Student: The target is the ATP-dependent Clp protease adapter protein ClpS from a Deltaproteobacteria bacterium: MADQTTFKPKTQTKTQLKHPKQYQVLLHNDDFTPREFVVHVLEVVFHKGQEISIQIMWQAHQHGVAVVGSYSLQEAETKVDKVHDMAQHEGYPLMFSLREL

The starting nanobody, numbered sequentially, is: QVQLQESGGGLVQAGGSLRLSCAASGSLSRFPNLGWYRQAPGKEREFVAGITFDGITNYADSVKGRFTISRDNDTVYLQMNSLKPEDTAVYYCAANHLVDAWEVEDMRYWGQGTQVTVSS

All structures and binding effects here are predicted rather than measured.

The first design changes binder Leu98 to Phe, Arg108 to Asp and Tyr109 to Ile, all in CDR3. Leucine rests against target Tyr23 and Leu98, arginine salt-bridges Glu77 and Asp81, and tyrosine hydrogen-bonds to Asp81. Is this tolerated without loss of affinity?

Tutor: No, predicted affinity is lost. The pose moves and Phe98 reaches target Leu73, but Ile109 makes no lasting contact and Asp108 sits near target Glu77. Replacing attraction with repulsion probably hurts.

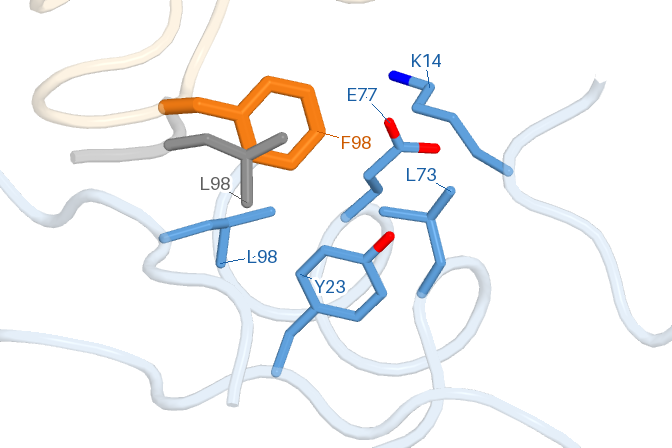
Leu98 to Phe, with the old side chain gray, the new one orange, and target residues including Tyr23, Leu73 and Leu98 blue. These views use one predicted model apiece and draw its polar contacts as dashes; the text counts only contacts that most of the models share.

Student: Next come Phe31 to Asn, Phe53 to Ile and Arg108 to Gly. Phe31 in CDR1 grazes target Met95, Phe53 in CDR2 lies against target His28 and Met95, and Arg108 makes those salt bridges. Might this bind more poorly?

Tutor: Yes, far poorer binding is expected. No reliable pose emerges, so contacts cannot apportion blame. The starting sequence remains the working design.

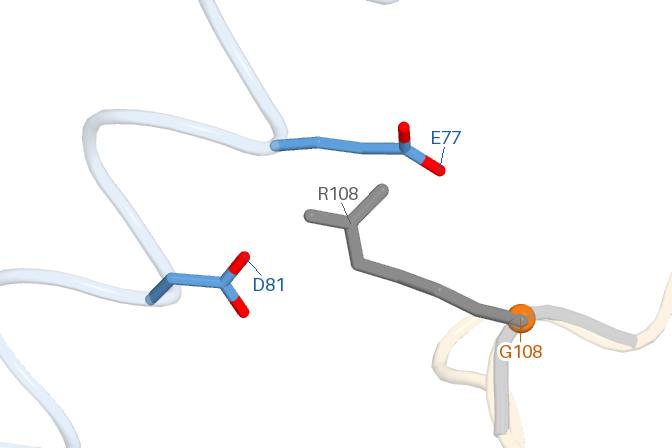
Arg108 to Gly near target Glu77 and Asp81, with the variant overlaid on the earlier pose.

Student: Are Ser29 to Ala and Leu98 to Tyr neutral for binding? The CDR1 serine brushes target Pro93 and Met95, while the leucine meets Tyr23 and Leu98.

Tutor: Yes, about neutral in the prediction, and neither is kept. Ala29 still brushes target Met95, Tyr98 adds target Leu73, and in the shifted pose Arg108 stops packing against target Glu77. Gains and losses may cancel.

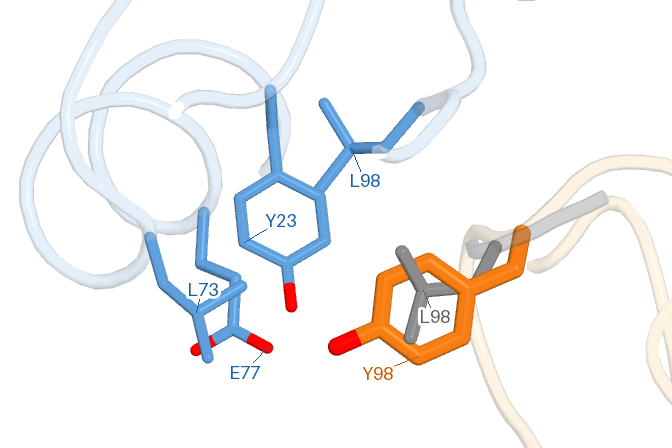
Leu98 to Tyr beside target Tyr23, Leu73, Glu77 and Leu98.

Student: Would you expect Arg30 to Val, Phe31 to Ile and Trp102 to Tyr to help? Arg30 contacts target His84, salt-bridges Asp85 and hydrogen-bonds to Gln88. Phe31 skims target Met95, and Trp102 in CDR3 has no stable contact.

Tutor: No, they should hinder engagement. The binder shifts, and Val30 meets target Pro93 instead of those helix residues. The other positions gain nothing, so losing arginine's polar bonds is a plausible contributor.

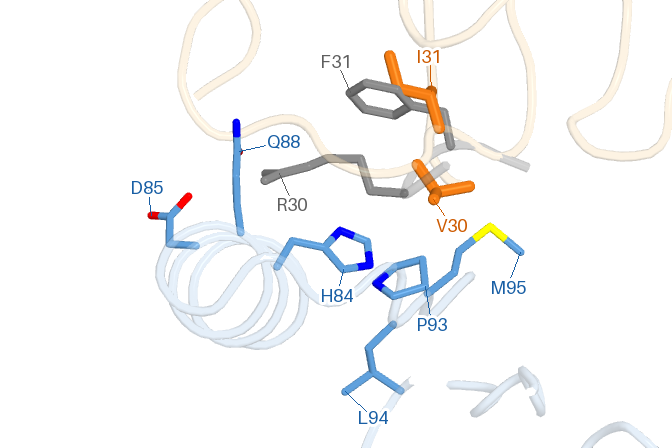
Arg30 to Val and Phe31 to Ile near target His84, Asp85, Gln88, Pro93 and Met95.

Student: Does binding get worse or better with His97 to Tyr and Val99 to Phe? Both CDR3 positions form backbone hydrogen bonds with target Leu98. Histidine also contacts target Val80 and Leu98 and hydrogen-bonds to Asp81, while valine touches Arg99.

Tutor: Better, the prediction says, and this becomes the working design. The pose adjusts, preserving those hydrogen bonds. Tyr97 adds packing against target Glu77 and Asp81, while Phe99 loses target Arg99. The larger ring at 97 may cover the helix better, though neither mutation is isolated.

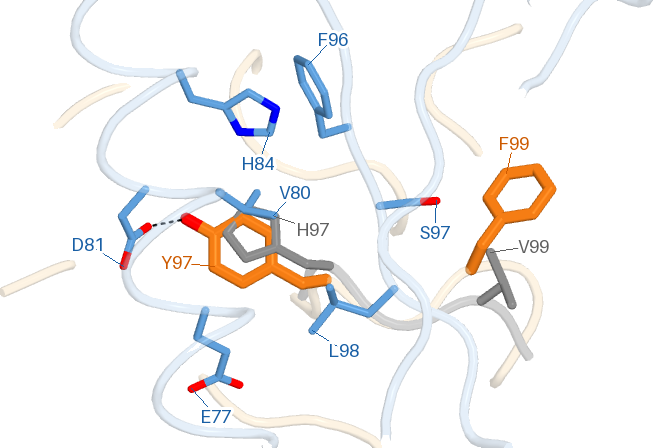
His97 to Tyr and Val99 to Phe with target Glu77, Val80, Asp81 and Leu98.

Student: Tell me whether Tyr97 to Val with Leu98 to Tyr gains or loses affinity. Tyr97 lies against that helix, and the leucine against target Tyr23 and Leu98.

Tutor: It loses predicted affinity. Val97 keeps its backbone bond but gives up the helix, whereas Tyr98 retains leucine's partners. Tyr98 appeared earlier in a neutral design, making the short valine the likelier cause.

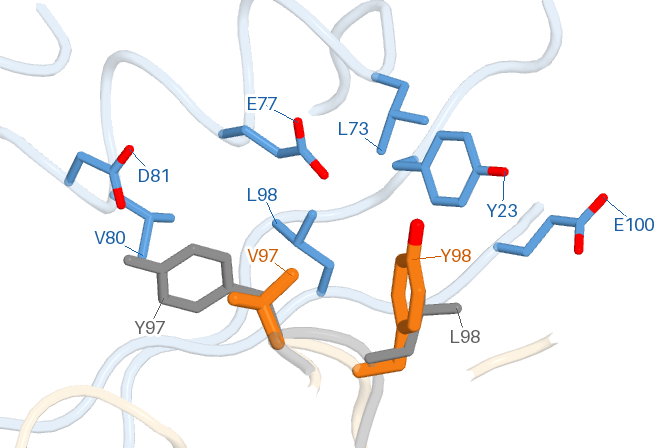
Tyr97 to Val and Leu98 to Tyr among target Tyr23, Glu77, Val80, Asp81 and Leu98.

Student: Are Ser29 to Asn and Pro32 to Ile tolerated? Serine grazes target Met95, and the CDR1 proline rests on Met95 and Ser97.

Tutor: No, predicted affinity drops sharply. Both positions keep their partners, but the binder moves and Phe53 leaves target His28. Proline's rigidity may help position the loop.

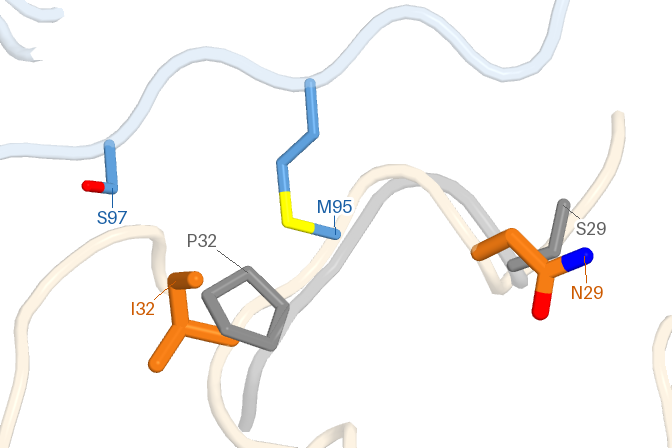
Pro32 to Ile and Ser29 to Asn near target Met95 and Ser97, with the old binder overlaid on the new pose.

Student: Is Phe31 to Val alone neutral, given that the ring hardly reaches target Met95?

Tutor: No, it is predicted to be strongly detrimental. Valine brushes the same residue, and binder Tyr109 gains a hydrogen bond to target Glu77. The contacts don't explain the loss.

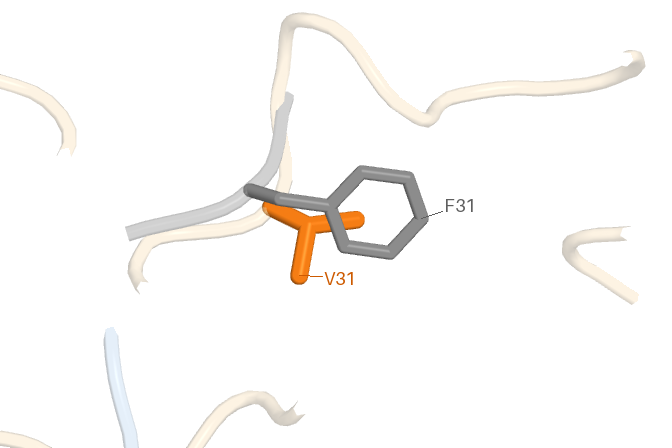
Phe31 to Val, with no target residue close enough to draw.

Student: Would Pro32 to His, Phe53 to Tyr and Leu98 to Glu help engagement? On the target, proline meets Met95 and Ser97, phenylalanine His28 and Met95, and leucine Tyr23 and Leu98.

Tutor: No, they are expected to hinder it greatly. The pose changes, Tyr53 lacks the target His28 contact, and Glu98 approaches target Glu100. Repulsion between acids may again contribute.

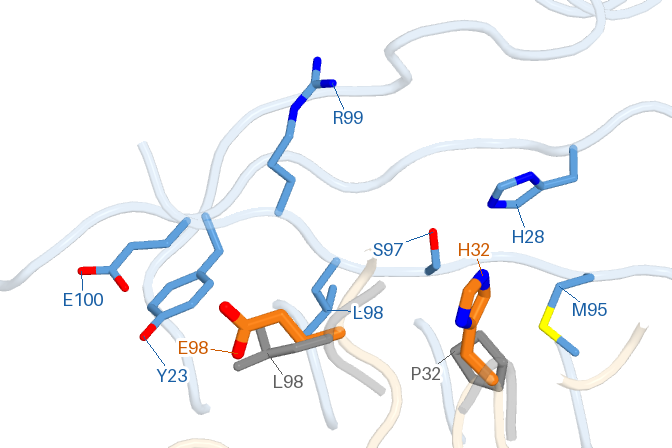
Pro32 to His and Leu98 to Glu near target Tyr23, Met95, Ser97 and Glu100.

Student: Is binding worse or better with Pro32 to Tyr, Tyr97 to Arg and Phe99 to Val? Pro32 touches target Met95 and Ser97, Tyr97 covers the helix, and both CDR3 backbones pair with target Leu98.

Tutor: Most likely neither, as modelled, so the working design stays. Tyr32 adds target His28, Arg97 salt-bridges target Asp81, and Val99 meets target Leu26 and Arg99. In the altered pose, binder Arg30 also bonds to the target backbone at Tyr92 and Leu94. These gains may offset the lost helix packing.

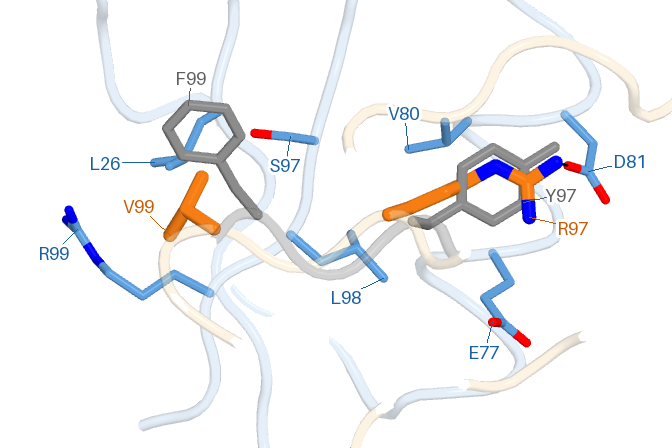
Tyr97 to Arg and Phe99 to Val with target Leu26, Asp81, Leu98 and Arg99.

Student: Does Phe53 to Ile with Tyr97 to Ile gain or lose affinity? One ring contacts target His28 and Met95, the other Glu77, Val80, Asp81 and Leu98.

Tutor: It loses a great deal of predicted affinity, and the binder cannot be placed with confidence. Branched side chains may be poor substitutes for flat rings at one or both sites.

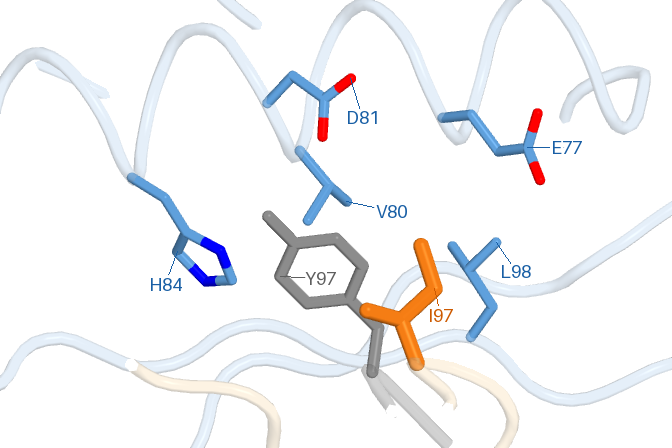
Tyr97 to Ile beside target Glu77, Val80, Asp81, His84 and Leu98.

Student: Might Phe53 to Asn alone, removing the ring from target His28 and Met95, weaken binding?

Tutor: Yes, much poorer binding is expected. Asn53 keeps only target Met95, and binder Arg30 loses its backbone bond to target His84. New contacts elsewhere apparently cannot compensate, suggesting that a small amide covers this patch poorly.

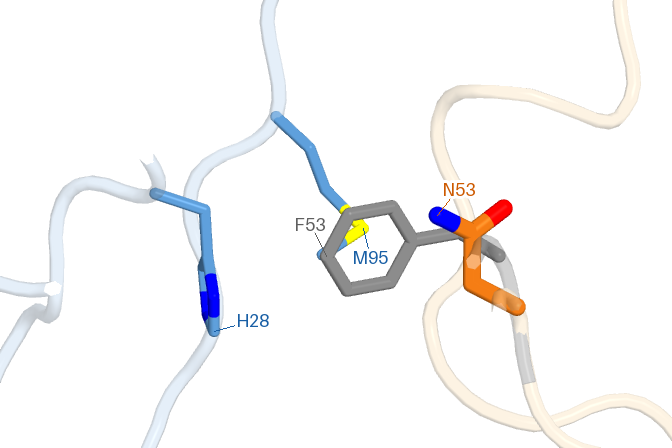
Phe53 to Asn beside target His28 and Met95.

Student: Is Phe99 to Tyr neutral? The phenylalanine's contact is its backbone bond to target Leu98.

Tutor: No, it is predicted to be beneficial and joins the working design. That bond persists, while Tyr97 gains target His84 and Arg108 salt-bridges target Asp81. The added hydroxyl has no evident target partner, so the benefit may be indirect.

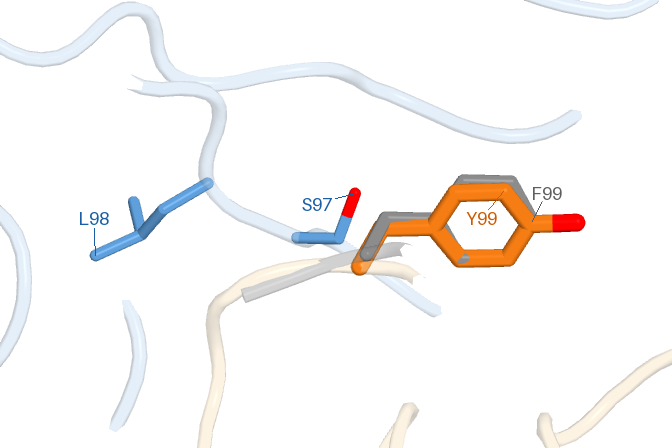
Phe99 to Tyr beside target Ser97 and Leu98.

Student: Would you expect Arg30 to Gly, Phe53 to Met and Tyr99 to Trp to help? Arginine now engages target Asp81, His84, Asp85 and Gln88, phenylalanine His28 and Met95, and tyrosine the Leu98 backbone.

Tutor: No, predicted engagement suffers badly. Trp99 adds target Ser97 and Arg99, but the pose shifts, Met53 loses target Met95, and Gly30 loses the helix entirely. The missing salt bridges probably contribute.

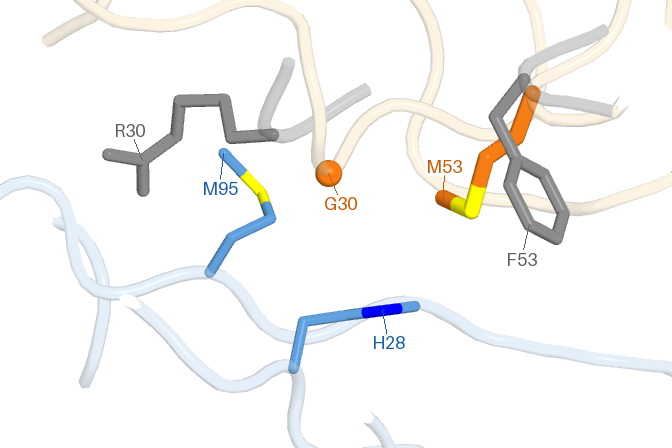
Arg30 to Gly and Phe53 to Met near target His28 and Met95, with the old binder overlaid on the new pose.

Student: Is binding worse or better with Phe31 to Gly, where the ring only skims target Met95?

Tutor: Worse, by prediction. That faint contact remains, but neighbouring Arg30 loses target His84 and its bond to the Asp81 backbone. Phe31 may support CDR1's shape, although valine fared worse than glycine, so size alone is no explanation.

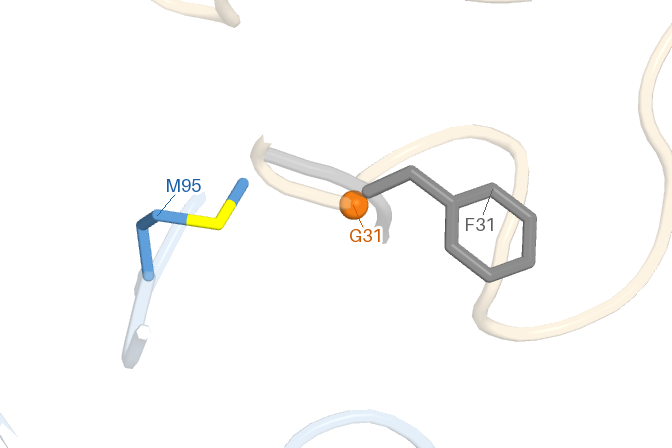
Phe31 to Gly near target Met95.

Student: Tell me whether Ser29 to Pro, Phe53 to His and Ala101 to His gain or lose affinity. Serine grazes target Met95, phenylalanine meets His28 and Met95, and the CDR3 alanine has no lasting contact.

Tutor: They gain predicted affinity and are kept. Pro29 rests on target Pro93, His101 reaches target Glu100, and His53 retains only target Met95. Binder Leu28 adds a backbone bond to target Gln88 and packing against Gly91 and Tyr92. Proline may settle CDR1 against this target loop, but no single mutation can be credited.

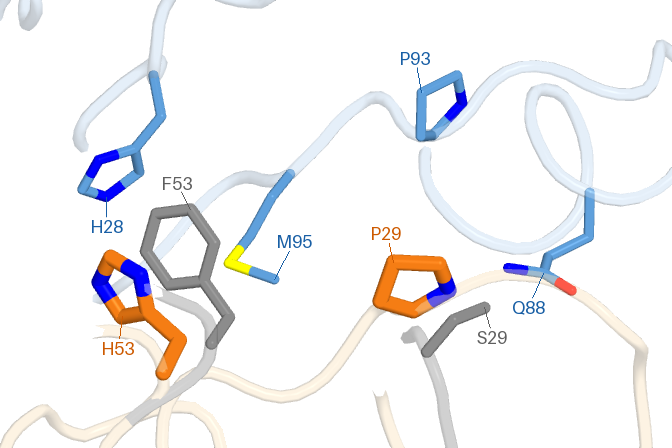
Phe53 to His and Ser29 to Pro with target His28, Gln88, Pro93 and Met95.

Student: Which design is best overall?

Tutor: This one, predicted to bind far better than the start. It carries Ser29 to Pro, Phe53 to His, His97 to Tyr, Val99 to Tyr and Ala101 to His: QVQLQESGGGLVQAGGSLRLSCAASGSLPRFPNLGWYRQAPGKEREFVAGITHDGITNYADSVKGRFTISRDNDTVYLQMNSLKPEDTAVYYCAANYLYDHWEVEDMRYWGQGTQVTVSS

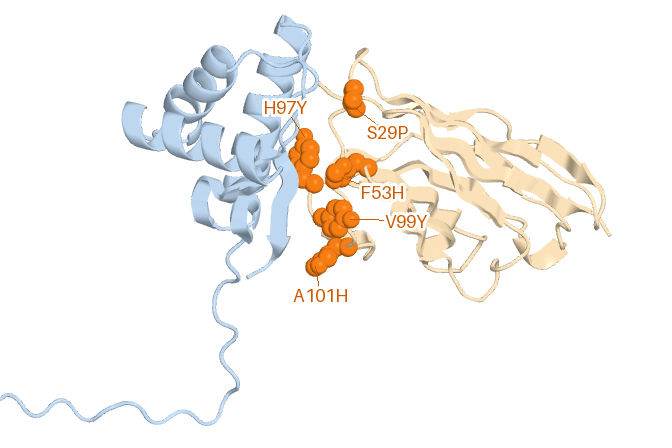
The final complex, with the target pale blue, the binder pale orange and changed side chains as orange spheres.

Student: What does this target want from a binder?

Tutor: The predictions favor backbone pairing of binder positions 97 and 99 with target Leu98, with tyrosine at both and the ring at 97 covering the helix. They favor a hydrophobic residue at binder 98, and Arg30, Arg108 and Tyr109 facing the helix's acidic Glu77, Asp81 and Asp85.

Around target Pro93 and Met95, they favor binder Leu28, Pro29 and Pro32, with phenylalanine or histidine at 53, although much of this evidence comes from combined mutations. They disfavor acids at binder 98 or 108, short branched residues at 97, asparagine at 53, and replacing Phe31, however little it touches the target.